Client: How can a nanobody grip a site where exposed strand backbone and charged side chains lie beside greasy patches? The target is a bacterial DUF4325 domain-containing protein: MSYTIDLELYRTKGAKIFTGRDRGREVRIACKIDSVAEQYDKIDIIIPSDLFSINPSFFEELFINVVKKYKEDKFYEKFNFMNKGEYPYEKPLKEAIKRILRENTALD

The starting nanobody is: QVQLQESGGGLVQPGGSLRLSCAASGSTFSLYVFGWYRQPPGKQREWVATILTSGRTDYADSVKGRFAISRDNAKNTVYLQMNDLKPEDTAVYYCNANVGIKQSWGQGTQVTVSS

Predicted complex (target, then binder):
């Protein structure tokens, strides 16, 4: 059972970037990613074409709860990423996950 | 990791049809998002179509209404039915599989549409 989150639906008018913690939080709430992750086994994330950048802070706020809950391995088992464009979203995503988990693993 | 092998490319006249196949092996097929990309001569590779794990599909504007992506989980195969082919559809077509952030690519199959 799977669910789709198309980030195109959450792109601000005219924007070629996803940036900012506030925007990441707004999208997290709007797409209901935290509750969707509890309800569905697979979540397909679509990265829009023609993006110039996605900032790590945006991904950090978007995924903060699901990465804390599921950790890295389970997060990647639950979330698939489909890139319609050429922007290398993987770098800022990996950085965001490291930041989230570094805070979690600082107590270990 | 999934291994992908494309087939079905060839030479076809404008207005003709081809069906590309992408055989997947080595992993659980149903967990992957699949896509078709193409690289026209002298140009960058571009996205063509996607089939999600739910079976939902999406297409680049240039191919909507002419191309259809499908998957057969029993045969571990993804298809691209290409109808009403045009010279600008000439490209090497690549199958792509995604799980998490990991991507796998096939070696490509040549499609040539010439008058």
């Amino acid at each position: 059972m799977s669910y789709t989150i198309d980030l195109e639906l959450y792109r601000t008018k005219g924007a070629k970037i996803f940036t900012g913690r506030d925007r990441g939080r707004e999208v997290r709430i709007a797409c209901k990613i935290d509750s969707v992750a509890e309800q569905y086994d697979k979540i397909d994330i679509i990265i829009p074409s023609d993006l110039f950048s996605i900032n790590p802070s945006f991904f950090e706020e978007l995924f903060i709860n699901v990465v804390k809950k599921y950790k890295e391995d389970k997060f990647y088992e639950k979330f698939n990423f489909m890139n319609k464009g050429e922007y290398p979203y993987e770098k800022p995503l990996k950085e965001a996950i490291k930041r989230i988990l570094r805070e979690n693993t600082a107590l270990d | 990791q999934v291994q992908l092998q494309e087939s079905g490319g060839g030479l076809v006249q404008p207005g003709g049809s081809l069906r590309l196949s992408c055989a997947a092996s080595g992993s659980t097929f149903s967990l992957y998002v699949f896509g078709w990309y193409r690289q026209p001569p002298g140009k960058q590779r571009e996205w063509v179509a996607t089939i999600l794990t739910s079976g939902r599909t999406d297409y680049a504007d240039s191919v909507k209404g002419r191309f259809a992506i499908s998957r057969d989980n029993a045969k571990n195969t993804v298809y691209l039915q290409m109808n009403d082919l045009k010279p600008e559809d000439t490209a090497v077509y690549y199958c792509n599989a995604n799980v998490g952030i990991k991507q796998s690519w096939g070696q490509g199959t040549q499609v040539t549409v010439s008058s």

Consultant: It has to supply hydrogen bonds and cover nonpolar surface without stranding a charge. Every structure and binding outcome here is computed, and none is measured. Numbering runs sequentially along each chain, not by an antibody scheme.

Client: Does S54R+I101E bind more or less avidly than the start?

Consultant: Far less avidly, by prediction. In the start, the backbone of CDR2's S54 hydrogen-bonds to target S2, and CDR3's I101 nestles among target Y76, F81, Y89 and K94. The variant has no reliable pose. A carboxylate among those rings is probably costly, though the arginine may contribute.

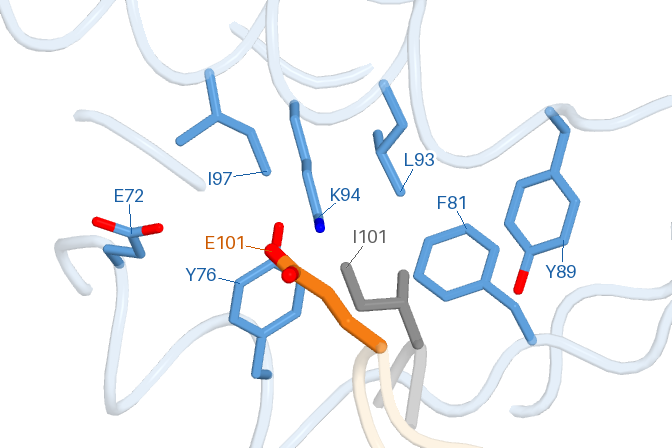
I101E laid onto the earlier pose, with the old side chain gray, the new one orange, and target residues including Y76, F81 and Y89 blue. In every panel, a dashed line is a polar contact in that particular model; a bond that most other predictions lack is treated as absent in the text.

Client: Is L52N a tighter or looser binder than the start?

Consultant: Much looser in the model. L52 in CDR2 rests against target T4, D44 and I46, and with asparagine no convincing complex forms. A polar amide probably suits the surface around target I46 poorly.

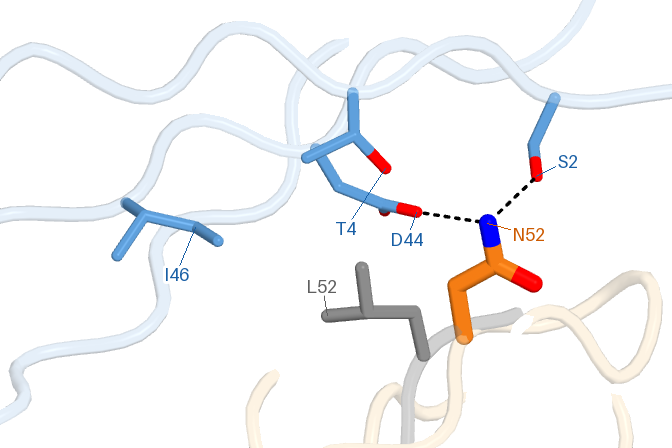
L52N beside target S2, T4, D44 and I46.

Client: Does L31N+D58E compromise binding?

Consultant: No, it's a predicted improvement and becomes the best design so far. Position 31 in CDR1 keeps its backbone hydrogen bond to target N80. In CDR2, the longer E58 keeps the salt bridge to target K84 and reaches I46, despite nearing the like-charged D6. Binder L52, R56 and N98 gain contacts, while Q103 loses its bond to target E90. Neither replacement can take sole credit.

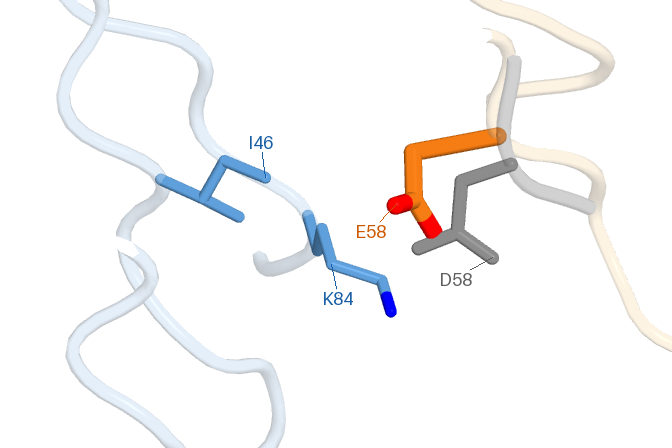
D58E with target I46 and K84.

Client: Building on that, does E58R+N98R+G100H bind more or less avidly?

Consultant: Far less avidly, the prediction says, with no trustworthy pose. Binder E58 pairs with target K84, which arginine could repel. In CDR3, N98 bonds to target F81's backbone and G100 to N80 and F81, so larger side chains might crowd that close approach.

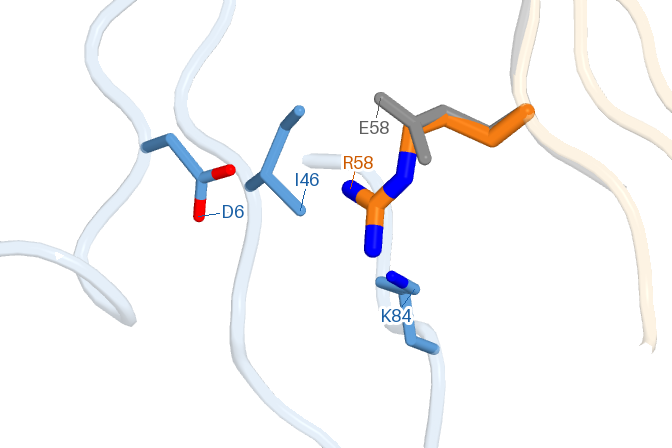
E58R laid onto the earlier pose, near target D6, I46 and K84.

Client: Is L52A+G100A tighter or looser than the best design so far?

Consultant: Much looser, as computed, and it cannot be placed with confidence. It trims a leucine that covers target T4, D44, I46 and M82, and adds a methyl where CDR3 meets the target's strand. Either could unsettle the fit.

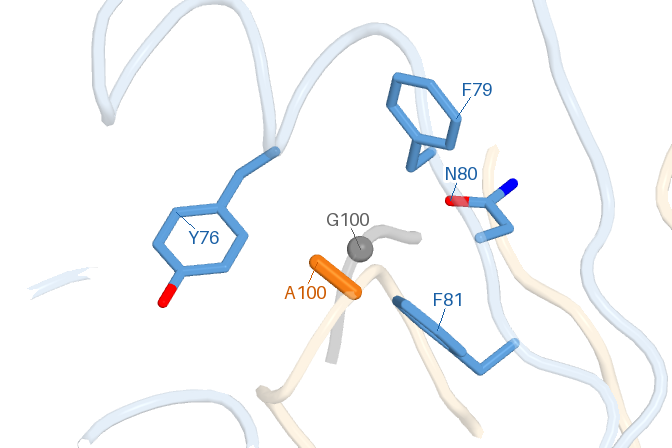
G100A near target Y76, F79, N80 and F81.

Client: Does G100A alone compromise binding?

Consultant: Yes, predicted binding falls sharply. A100 keeps glycine's backbone bonds and touches target Y76, but binder L52 and E58 both leave target I46, and N98 loses its bond to target F81. In this setting the methyl seems to shift how the nanobody sits.

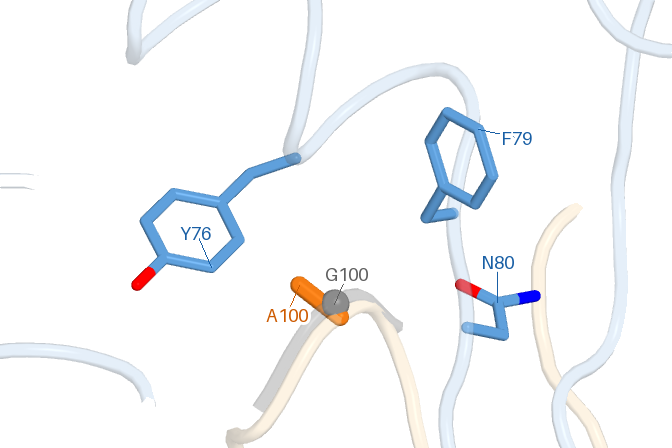
G100A beside target Y76, F79 and N80.

Client: Would N31L+E58Y bind more or less avidly?

Consultant: Far less avidly, by prediction, with no dependable pose. Leucine at 31 makes the same backbone bond to target N80 in the starting design, so suspicion falls on the tyrosine, which is bulky and cannot form the salt bridge to target K84.

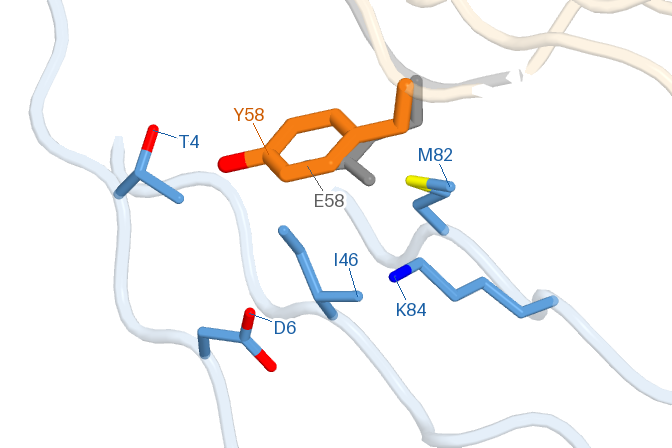
E58Y among target D6, I46, M82 and K84.

Client: Is L52A+N98A+G100A tighter or looser?

Consultant: Tighter in the model, and all three replacements carry forward. A52 retains only the contact with target D44, A98 trades the bond to target F81 for packing against M82, and A100 touches target Y76 with its backbone bonds intact. Only N98A separates this from the poorly faring L52A+G100A, so it makes the difference here. Perhaps a small residue at 98 lets the loop settle with A100's methyl in place.

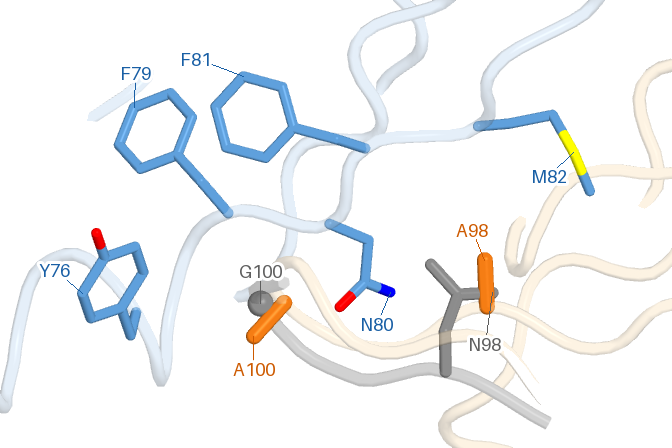
G100A and N98A with target Y76, N80, F81 and M82.

Client: Does F34N+I101L compromise binding relative to that design?

Consultant: Yes, it's expected to bind less well. Position 34 in CDR1 only grazes target M82 either way. L101 keeps isoleucine's partners and adds target L93, while binder A52 loses target D44. These contacts don't clearly explain the decline.

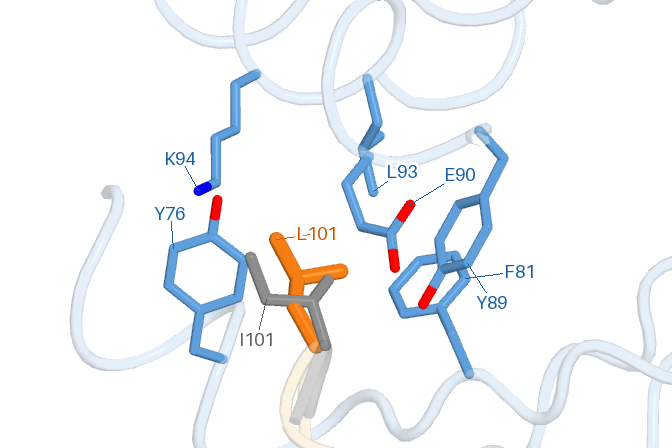
I101L among target Y76, F81, Y89, L93 and K94.

Client: Does I101H bind more or less avidly?

Consultant: Far less avidly, as modelled. Histidine touches only target Y76, giving up F81, Y89 and K94. A flat, polar ring apparently cannot fill this hydrophobic pocket as a branched aliphatic chain does.

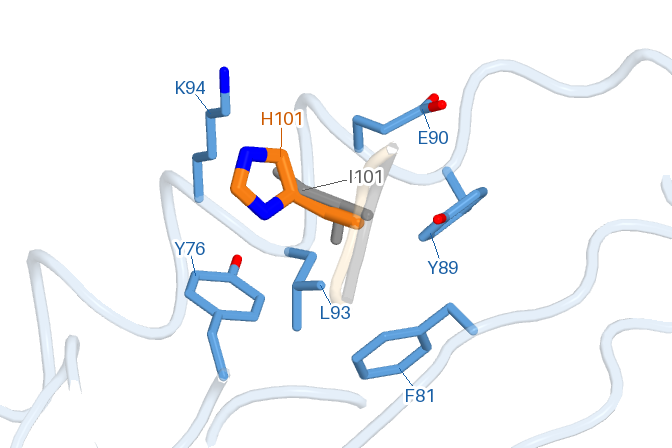
I101H with target Y76, F81, Y89 and K94.

Client: Is V33A+I101A tighter or looser?

Consultant: Much looser by prediction, and no credible pose emerges. V33 in CDR1 lies against target D44, N80 and M82, while I101 fills the aromatic pocket. Shortening both probably removes too much packing, though their shares can't be separated.

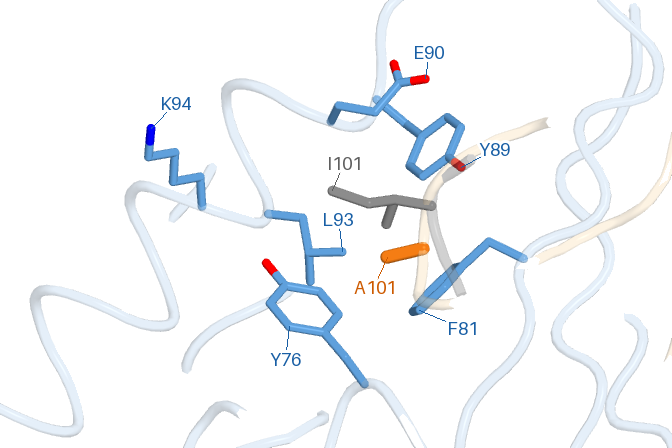
I101A facing target Y76, F81, Y89 and K94.

Client: Does A98N+A100G compromise binding?

Consultant: Yes, severely in the model. Both restored residues now hydrogen-bond to target Y89, abandoning the packing on M82 and Y76 and the backbone bonds to N80 and F81. Framework Y37 also loses its bond to target N83. This pair sits on the strand in earlier designs with L52, so its effect seems to depend on binder position 52.

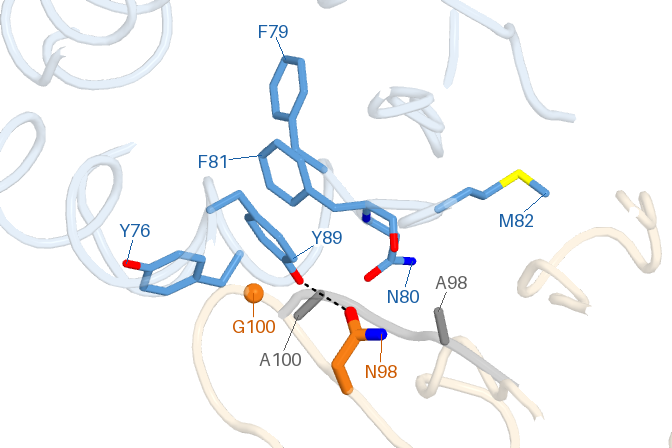
A100G and A98N with target Y76, F81, M82 and Y89.

Client: Would V99T bind more or less avidly?

Consultant: Far less avidly, as computed, with no reliable placement. V99 in CDR3 only brushes target K42 and N80, so contacts don't account for this. Exchanging a methyl for a hydroxyl might alter the loop's shape.

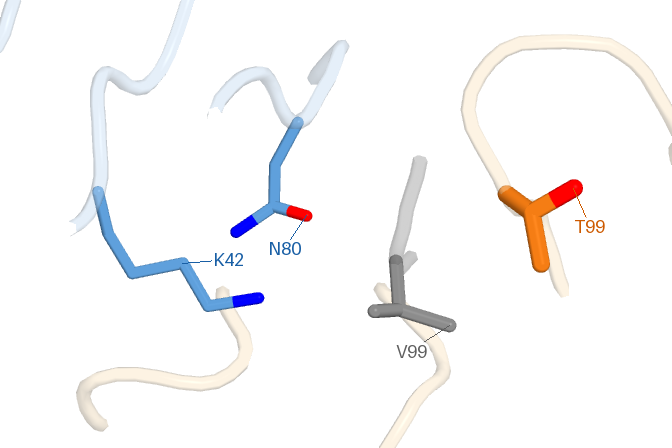
V99T near target K42 and N80.

Client: Is F34L+T53L tighter or looser?

Consultant: Predicted to be much looser, with the pose left uncertain. F34 hardly meets the target, but T53 in CDR2 hydrogen-bonds to target S2 and D44. Leucine has no hydroxyl for those side-chain bonds, a plausible cause, although replacing F34 could disturb the nanobody's own core.

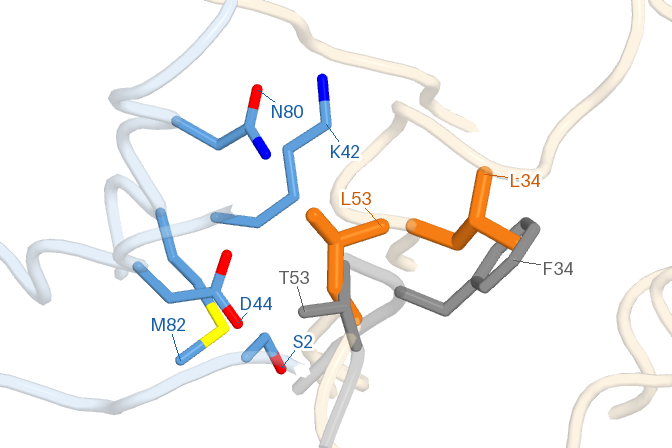
T53L and F34L with target S2, D44, N80 and M82.

Client: Does A100G alone compromise binding?

Consultant: Yes, predicted binding weakens. Glycine keeps the backbone bonds to target N80 and F81 but loses Y76, and binder A52 slips off target D44. So the methyl appears helpful alongside A52 and A98, though harmful alongside L52 and N98. The drop is milder than with A98N+A100G, which again favors alanine at 98.

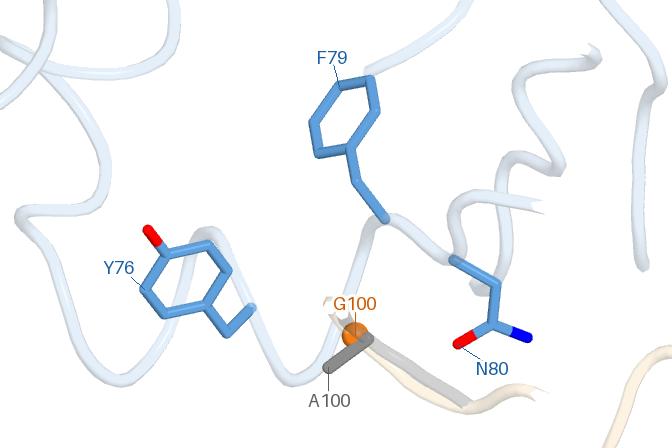
A100G beside target Y76, F79 and N80.

Client: Does T50I bind more or less avidly?

Consultant: More avidly, by prediction, making it the best design so far. T50 in CDR2 touches only target M82, whereas isoleucine also reaches I46 and K84. The larger nonpolar side chain probably suits a patch made of isoleucine, methionine and lysine's hydrocarbon stem.

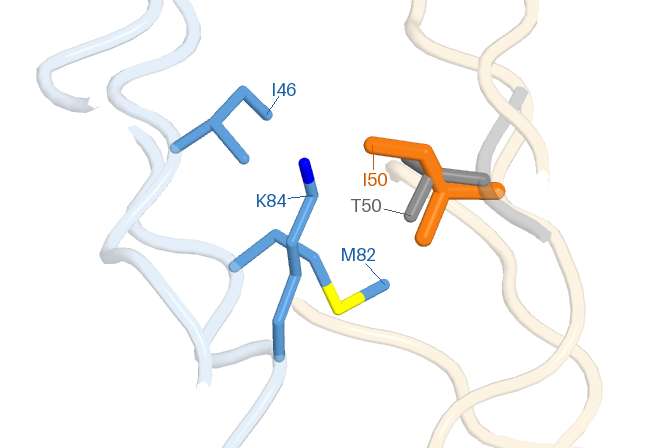
T50I with target I46, M82 and K84.

Client: Relative to that, is T53K+V99L tighter or looser?

Consultant: Much looser in the model, without a convincing pose. Lysine might seem a match for target D44, but it is probably too long to reproduce threonine's close bonds to D44 and S2. Binder V99, despite scant contact, is sensitive to replacement and may share the blame.

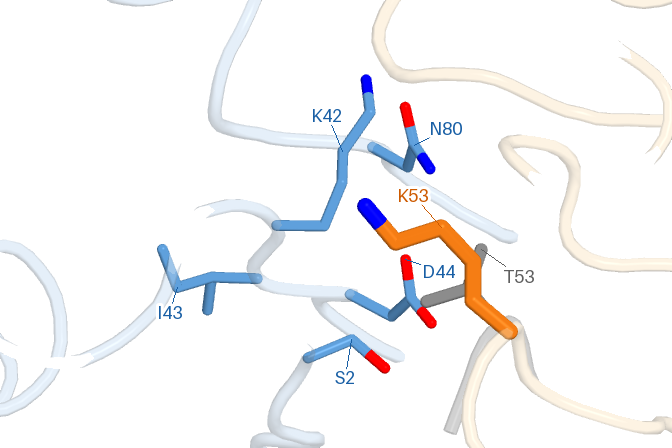
T53K laid onto the earlier pose, near target S2, K42 and D44.

Client: Does T53K+R56T compromise binding?

Consultant: Yes, the predicted loss is large, and no dependable complex appears. Besides giving up T53's hydroxyl, it removes CDR2's R56, which lies against target T4 and forms a salt bridge with D6. Either loss could matter.

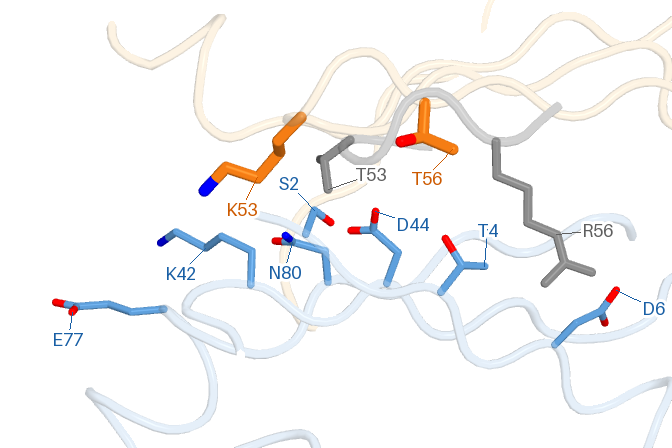
T53K and R56T with target S2, T4, D6 and D44.

Client: Which design comes out best overall?

Consultant: The one carrying L31N+T50I+L52A+D58E+N98A+G100A. It is predicted to bind far better than the start, with a confidently modelled interface: QVQLQESGGGLVQPGGSLRLSCAASGSTFSNYVFGWYRQPPGKQREWVAIIATSGRTEYADSVKGRFAISRDNAKNTVYLQMNDLKPEDTAVYYCNAAVAIKQSWGQGTQVTVSS

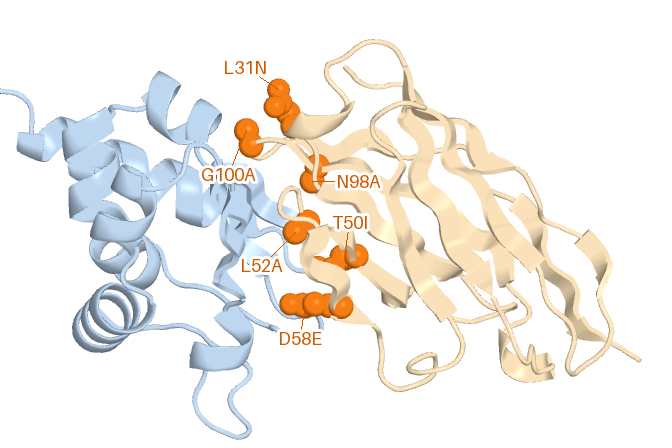
The whole final complex, target pale blue and binder pale orange, with side chains that differ from the start as orange spheres.

Client: What does this target want from a binder?

Consultant: The predictions favor a CDR3 whose backbone bonds to target N80 and F81, with isoleucine at 101 in the pocket of target Y76, F81, Y89 and K94. They favor alanines at binder 52, 98 and 100 as a set, and nonpolar cover for target M82 from V33, I50 and A98. Around that core, binder T53 offers a short hydroxyl side chain to target S2 and D44, while R56 and E58 supply opposite charges for target D6 and K84. Framework Y37 and W47 also lie against that lysine.

They disfavor a polar side chain at 101, asparagine at 52 and threonine at 99. Designs that shrink 33 and 101, enlarge 53 or remove the acid at 58 also fare poorly, though that evidence comes from combined replacements. Avoid judging 52, 98 or 100 alone, because the predicted preference depends on what occupies the others.